# Reading the interface of a minibinder and an mRNA interferase

The starting design is a 76-residue minibinder that rests two helices against an mRNA interferase from Caulobacter sp. BK020. Every structure and outcome here is computational, with a prediction's score, not an experiment, deciding each comparison.

Target sequence: MVTGGDVARGEVWLANFDPTIGREIQKTRPCVIVSPNELNTTVRTLLVVPMTTKGWVTSFRVPVVFNGKDGLLVPDQMRSIDRRRLRKKLGALAADELETLLGVVRTIFET

Starting design: GDDEIDKAAKSPKKARKFLKKLAKKLGVSDKDFVEAYMMFKHHYQYAKENLDPEDMKKEAKKILKVLVKILKKKKQ

Folding the sequences together gives this model.
């Protein structure tokens, strides 16, 4: 089991969103871990927000600069994935970026 | 206890009612309640789609137990 030290809230990971792992065509995308570490150490799944380089900027999406490139966090596409779909740790959001993201996520659910 | 969690973990609707009552009892914010319910709903949906019924029930109970602990920490 991957521990909380291996996966933490706010980390950015490359993840495979293809429903069948091991298929010839695989799509990987960056995503931010938004599930709390208490869940990350206990359950098999992670709640993630995808990051894209393309898409419409809206009030419920969060522009970021990550690893020197413009990106867009898409909380409206938030989903749970099996931790085994994580491929590569790319880094982590700055604390203020993470807090902004989490604030947007809460607002979407309140409305 | 465990009996309350077992019953609440049977569906997102039951979990929502349980978490809302718990959050009010603890005096934690509506935002903390919403986050806890959101975590349960998304993880439950994954479990329902990907696990057999026995494993789904175990996973849902586990998820809800952790969320209860998180909300109790927010009170303090």
């Amino acid at each position: 089991m991957v521990t909380g030290g291996d996966v933490a809230r706010g980390e950015v990971w490359l993840a495979n969103f293809d429903p069948t792992i091991g298929r010839e065509i695989q799509k990987t995308r960056p995503c931010v871990i938004v599930s709390p570490n208490e869940l990350n150490t206990t359950v098999r799944t992670l709640l993630v927000v995808p990051m894209t380089t393309k898409g419409w900027v809206t009030s419920f999406r969060v522009p970021v600069v990550f690893n020197g490139k413009d990106g867009l966090l898409v909380p409206d596409q938030m989903r749970s994935i099996d931790r085994r779909r994580l491929r590569k740790k790319l880094g982590a959001l700055a604390a203020d970026e993470l807090e902004t993201l989490l604030g947007v996520v809460r607002t979407i659910f309140e409305t | 206890g465990d009996d309350e969690i077992d019953k609440a973990a049977k569906s997102p609707k039951k979990a929502r009612k349980f978490l809302k009552k718990l959050a009010k009892k603890l005096g934690v914010s509506d935002k903390d309640f919403v986050e806890a319910y959101m975590m349960f709903k998304h993880h439950y949906q994954y479990a329902k789609e990907n696990l057999d019924p026995e494993d789904m029930k175990k996973e849902a109970k586990k998820i809800l137990k952790v969320l209860v602990k998180i909300l109790k920490k927010k009170k303090q």

Binder helix 3 runs from the target's C-terminal helix, around R106 and F109, to the strands carrying T45, L47 and S80. Binder helix 4 lies alongside, covering target P36, E38, L39, T42 and V43. Each variant is compared with the parent sequence, meaning the best design so far.

## Helix 3 and the target's C-terminal helix

What does K41->Q do in binder helix 3?

Result: The ranking is about the same, and K41 stays. Lysine and glutamine both lie against target F109, which suggests that this contact does not need a positive charge.

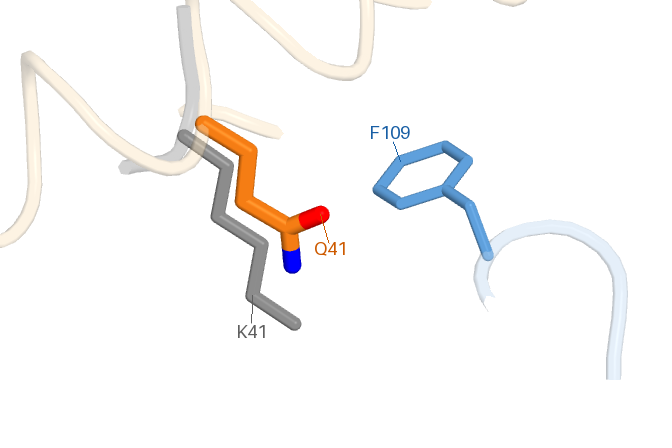
K41->Q beside target F109, with the old side chain gray, the new one orange and target residues blue. Throughout, dashed lines are the polar contacts of just the one model drawn; the description keeps to bonds found in a majority of the models.

How does the binder respond to V34->I?

Result: The variant ties with the parent sequence and is not kept. Isoleucine meets target F109 and E110 just as valine does, so its extra carbon appears to add little.

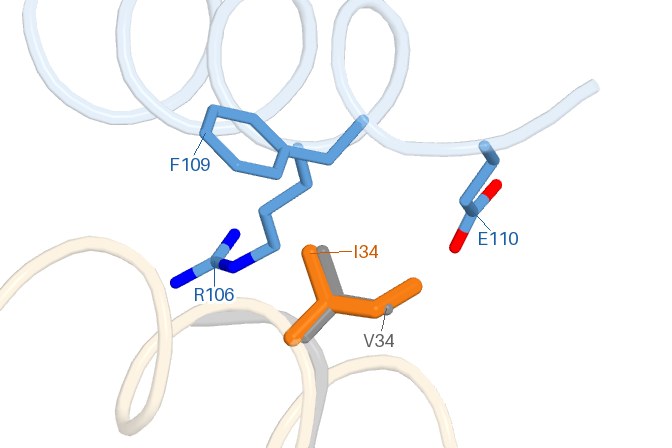
V34->I with target R106, F109 and E110.

What follows from M38->F in the same helix?

Result: The score is essentially unchanged, and methionine remains. Binder M38 touches target M78, V105 and F109, whereas phenylalanine reaches only F109. Binder Y37 and K41 also lose F109, and H42 loses M78. These losses leave the even outcome unexplained.

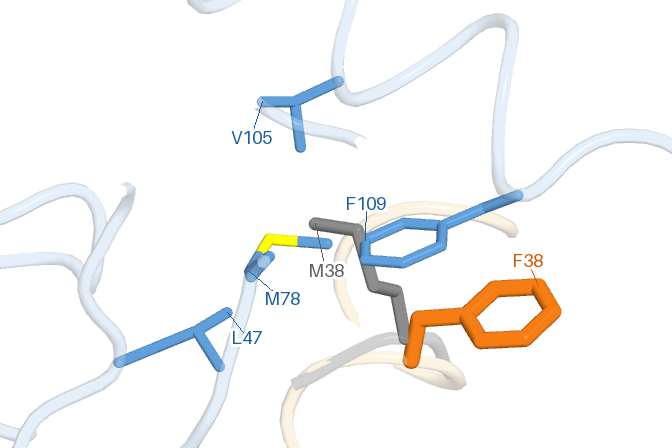
M38->F among target L47, M78, V105 and F109.

## The surface from target S35 to L47

What happens with E59->F in binder helix 4?

Result: The modelled interface improves greatly, and this variant becomes the parent sequence. Glutamate hydrogen-bonds to the backbone of target R44, while phenylalanine rests on V43 and T45. Covering their nonpolar groups probably outweighs that bond, even though binder V34 also loses target F109 and H42 loses a backbone hydrogen bond with S80.

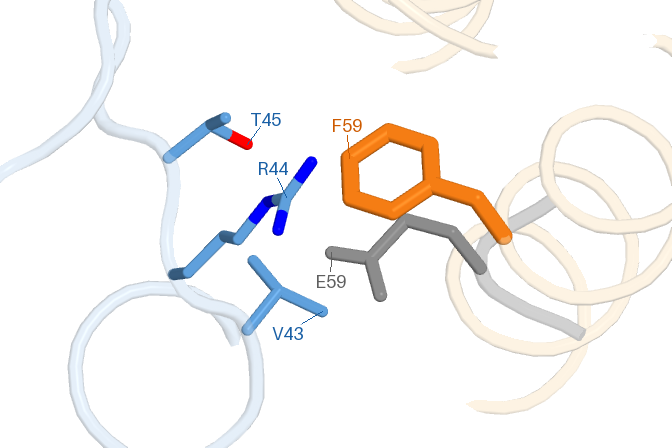
E59->F next to target V43, R44 and T45.

How does M39->R fare in helix 3?

Result: It ranks far lower and is dropped. Binder M39 nestles among target S35, P36, L39 and L47. With arginine, the prediction cannot place the binder reliably, plausibly because a charge is costly to bury in this largely nonpolar site.

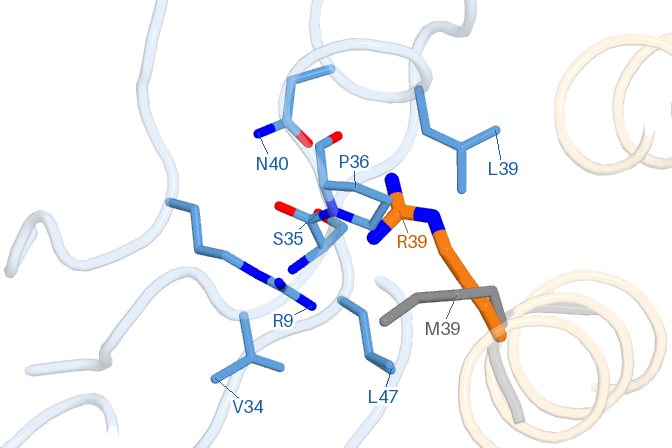
M39->R laid onto the earlier design's pose, near target S35, P36, L39 and L47.

What is the effect of I70->S in helix 4?

Result: The variant is far inferior by the score, so I70 stays. Isoleucine leans on target P36 and E38, a surface that small, polar serine would probably cover poorly. The variant's placement is too uncertain to show new contacts.

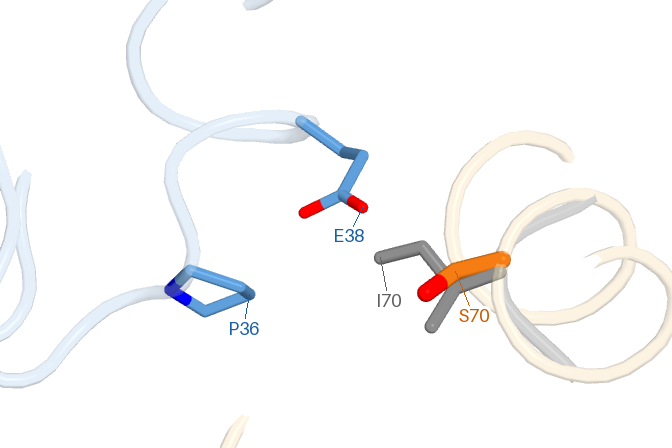
I70->S beside target P36 and E38.

Where does Y46->K in helix 3 rank?

Result: It falls far below the parent sequence and is set aside. Binder Y46 lies across target T45, S80 and I81, while the lysine variant has no dependable docking arrangement. A flexible, charged chain seems a poor substitute for the broad ring.

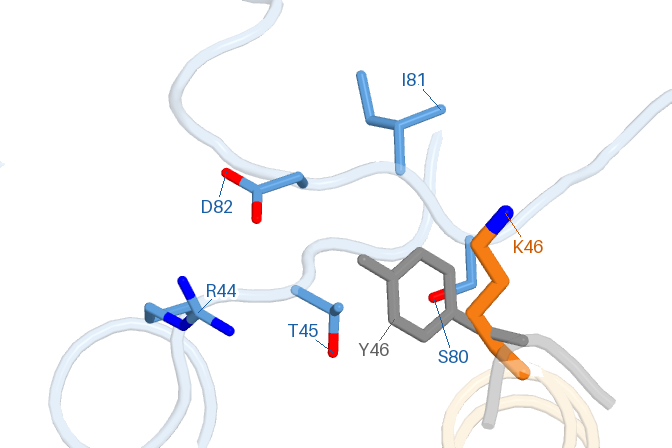
Y46->K with target T45, S80, I81 and D82.

What does V66->H change in helix 4?

Result: The modelled interface deteriorates sharply, and valine is retained. Binder V66 contacts target E38, L39 and T42. Histidine keeps L39 and T42 but loses E38, and binder K62 loses T42. The larger, more polar ring may fit awkwardly here.

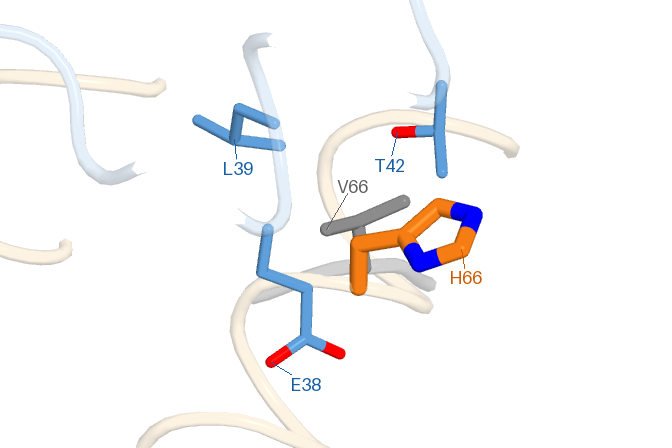
V66->H against target E38, L39 and T42.

How does the binder fare with M39->I?

Result: It ranks about level, and M39 stays. Of methionine's partners, isoleucine keeps only target P36. Binder V34 gains target F109, while V34 and E35 stop leaning on R106 and K31's charge is no longer close to it. Set beside the arginine variant, this suggests that nonpolar character matters more at position 39 than exact shape.

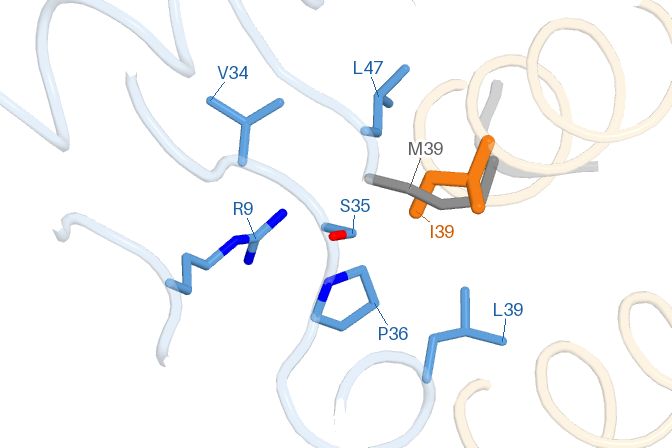
M39->I among target S35, P36, L39 and L47.

## Helix 3 along target M78, R106 and F109

What does M38->F do now that the binder carries F59?

Result: This time it underperforms in silico and is not adopted. Phenylalanine keeps methionine's contacts with target M78, V105 and F109 and adds L47, so lost contacts cannot explain the decline. The same replacement can rank differently in different parent sequences.

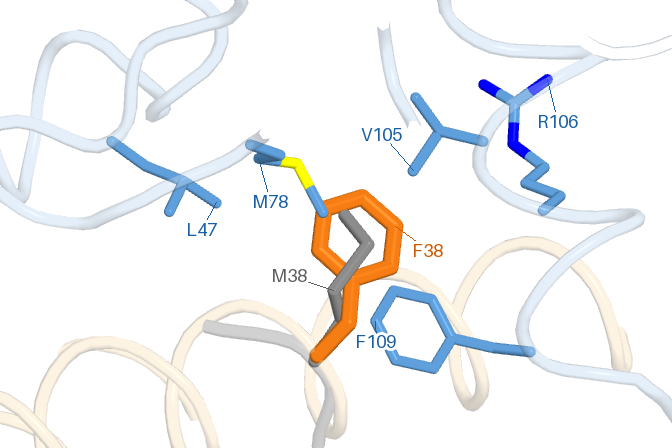
M38->F with target L47, M78, V105, R106 and F109.

What comes of Y37->A in helix 3?

Result: The variant ranks higher and becomes the parent sequence, now carrying Y37->A/E59->F. Alanine touches target F109, as tyrosine does, and binder V34 regains its contact there. Removing the bulky ring may let the helix settle more comfortably against F109.

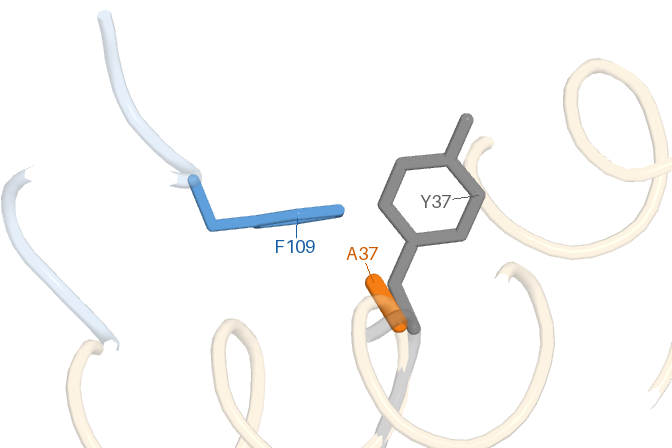
Y37->A beside target F109.

How does H42->L affect the binder?

Result: By the score it is far inferior, and it is discarded. Leucine meets target L47 and M78, as histidine does. Binder H43 gains target L47, but M39 loses S35 and Y46 loses I81. A branched side chain may seat its neighbours less well than a flat ring.

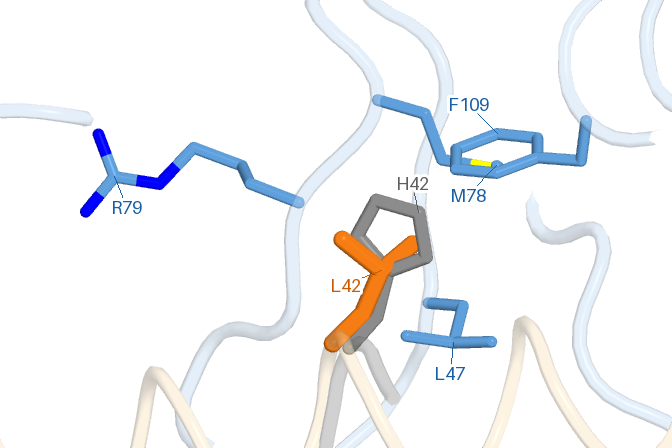
H42->L near target L47, M78, R79 and F109.

What happens with K31->A, early in helix 3?

Result: The design ranks lower, so K31 remains. Lysine touches target R106, bringing like charges close, and alanine keeps the contact without the charge. Relieving that repulsion might be expected to help, so the contacts do not account for the outcome.

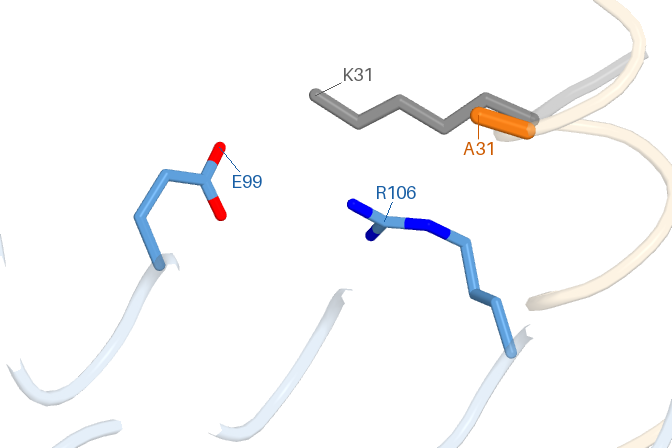
K31->A with target E99 and R106.

## The target strands and the adjoining surface

What does H43->F do in binder helix 3?

Result: It underperforms heavily in silico and is not kept. Histidine hydrogen-bonds to target T45 and S80 and touches T45 and L46. Phenylalanine contacts L39, T45, L46 and L47 but cannot form those bonds. Binder M39 also loses target S35, L39 and L47, although M38 gains L47 and H42 regains its backbone bond with S80. The missing side-chain hydrogen bonds are a likely cause.

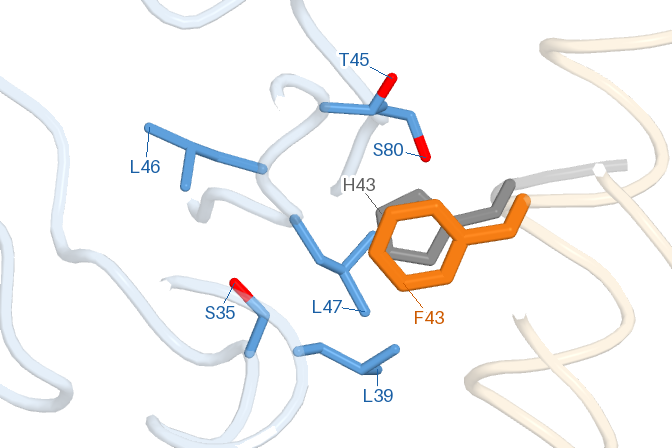
H43->F among target L39, T45, L46, L47 and S80.

How does I70->E in helix 4 compare?

Result: The ranking drops steeply, and isoleucine stays. Glutamate loses target P36 and puts a negative charge beside target E38. Repulsion may contribute, but neutral serine also fares poorly, which points to a need for nonpolar bulk.

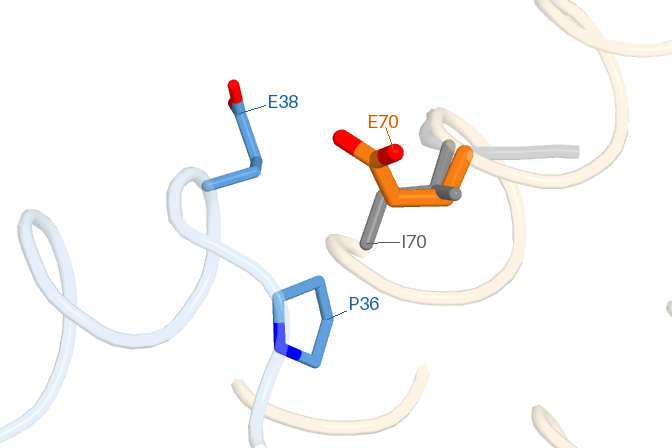
I70->E next to target P36 and E38.

What follows from Y46->R in helix 3?

Result: The modelled interface deteriorates greatly, and Y46 is retained. Arginine reaches the same target residues, T45, S80 and I81, and adds a hydrogen bond to the S80 backbone, yet binder F59 loses T45. Together with the lysine variant, this suggests that the site prefers an aromatic ring to a long cation.

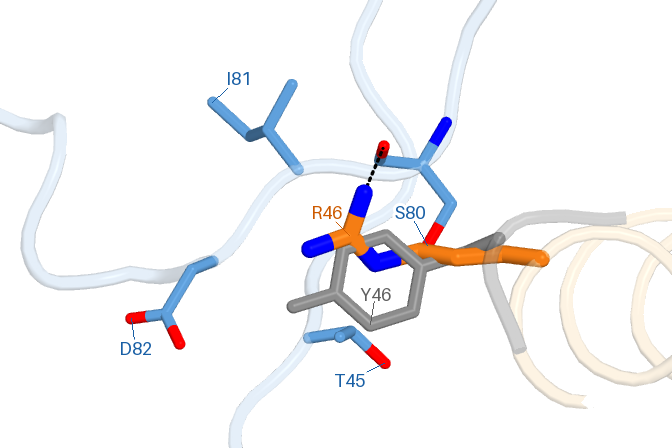
Y46->R against target T45, S80, I81 and D82.

Where does F59->I in helix 4 rank?

Result: It ranks lower than the parent sequence, which keeps F59. Phenylalanine covers target V43 and T45, but isoleucine makes no consistent contact, and binder I63 loses V43 too. Being nonpolar is apparently not enough without the ring's reach.

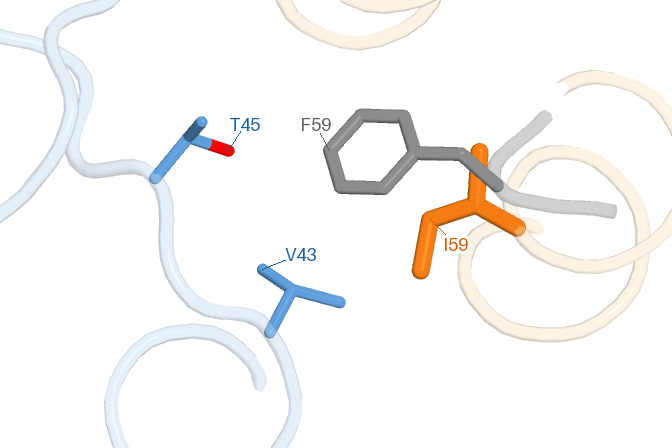
F59->I beside target V43 and T45.

What is the effect of H43->I on the binder?

Result: The variant is far inferior by the score and is dropped. Its position on the target is unresolved, so new contacts cannot be read. Like phenylalanine, isoleucine cannot supply histidine's hydrogen bonds to target T45 and S80, supporting the inference that they matter.

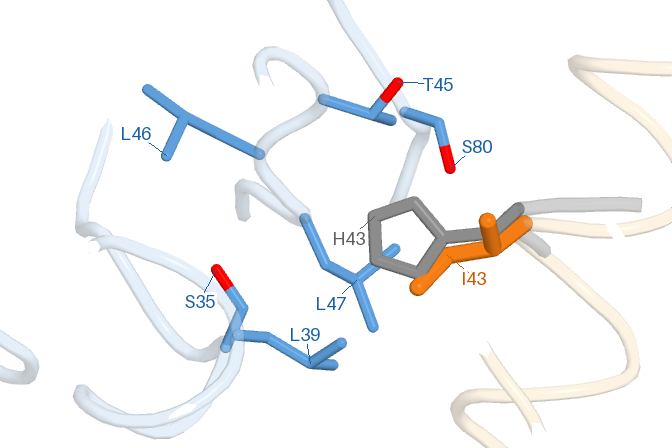
H43->I with target T45, L46, L47 and S80.

How does H42->Y fare in helix 3?

Result: It outperforms the parent sequence in silico and takes its place. Tyrosine lies against target L47 and M78, as histidine and leucine do, so the partners alone do not explain the gain. A broader flat ring may cover those nonpolar side chains better.

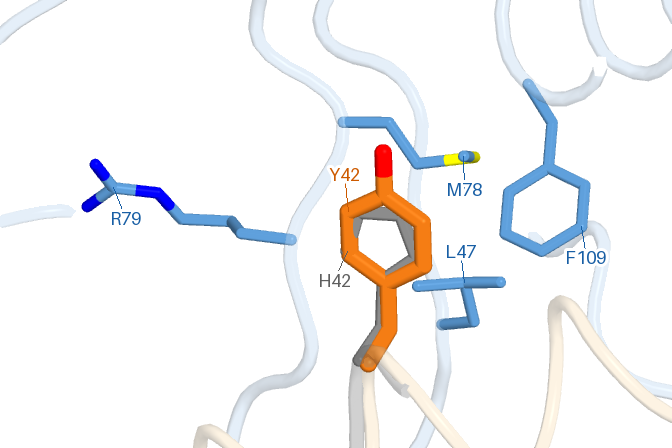
H42->Y near target L47, M78, R79 and F109.

## The whole interface

The best design carries Y37->A/H42->Y/E59->F. It ranks far higher than the starting design, and its interface is predicted with confidence.

Final design: GDDEIDKAAKSPKKARKFLKKLAKKLGVSDKDFVEAAMMFKYHYQYAKENLDPEDMKKFAKKILKVLVKILKKKKQ

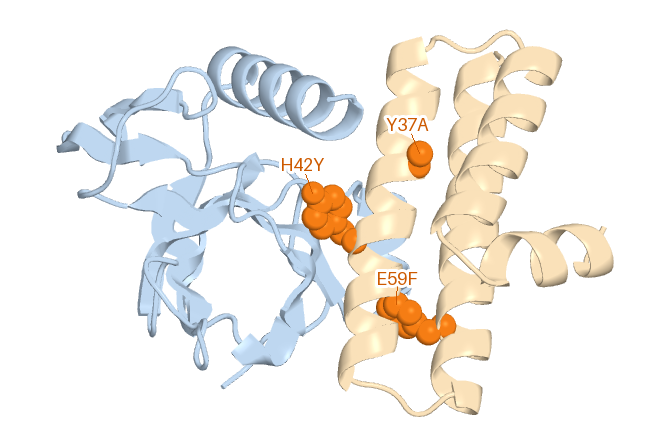
The final complex, with the target pale blue, the binder pale orange and side chains that differ from the start as orange spheres.

The predictions favor aromatic rings at three binder positions: Y42 over target L47 and M78, Y46 across T45, S80 and I81, and F59 on V43 and T45. Among these rings they favor binder H43, whose hydrogen bonds to target T45 and S80 seem hard to replace with nonpolar contact.

Around that centre, they favor nonpolar binder side chains: methionine at 38, methionine or isoleucine at 39, valine at 66 and isoleucine at 70. Near target F109, small alanine is preferred to tyrosine at binder position 37, while isoleucine at 34 and glutamine at 41 are tolerated in the starting design. Lysine is preferred to alanine at 31 despite nearby target R106.

The binder replacements to avoid, by these predictions, are positive charges at 39 or 46, serine or glutamate at 70, phenylalanine at 38, histidine at 66, nonpolar side chains at 43, and branched aliphatic chains in place of the rings at 42 and 59.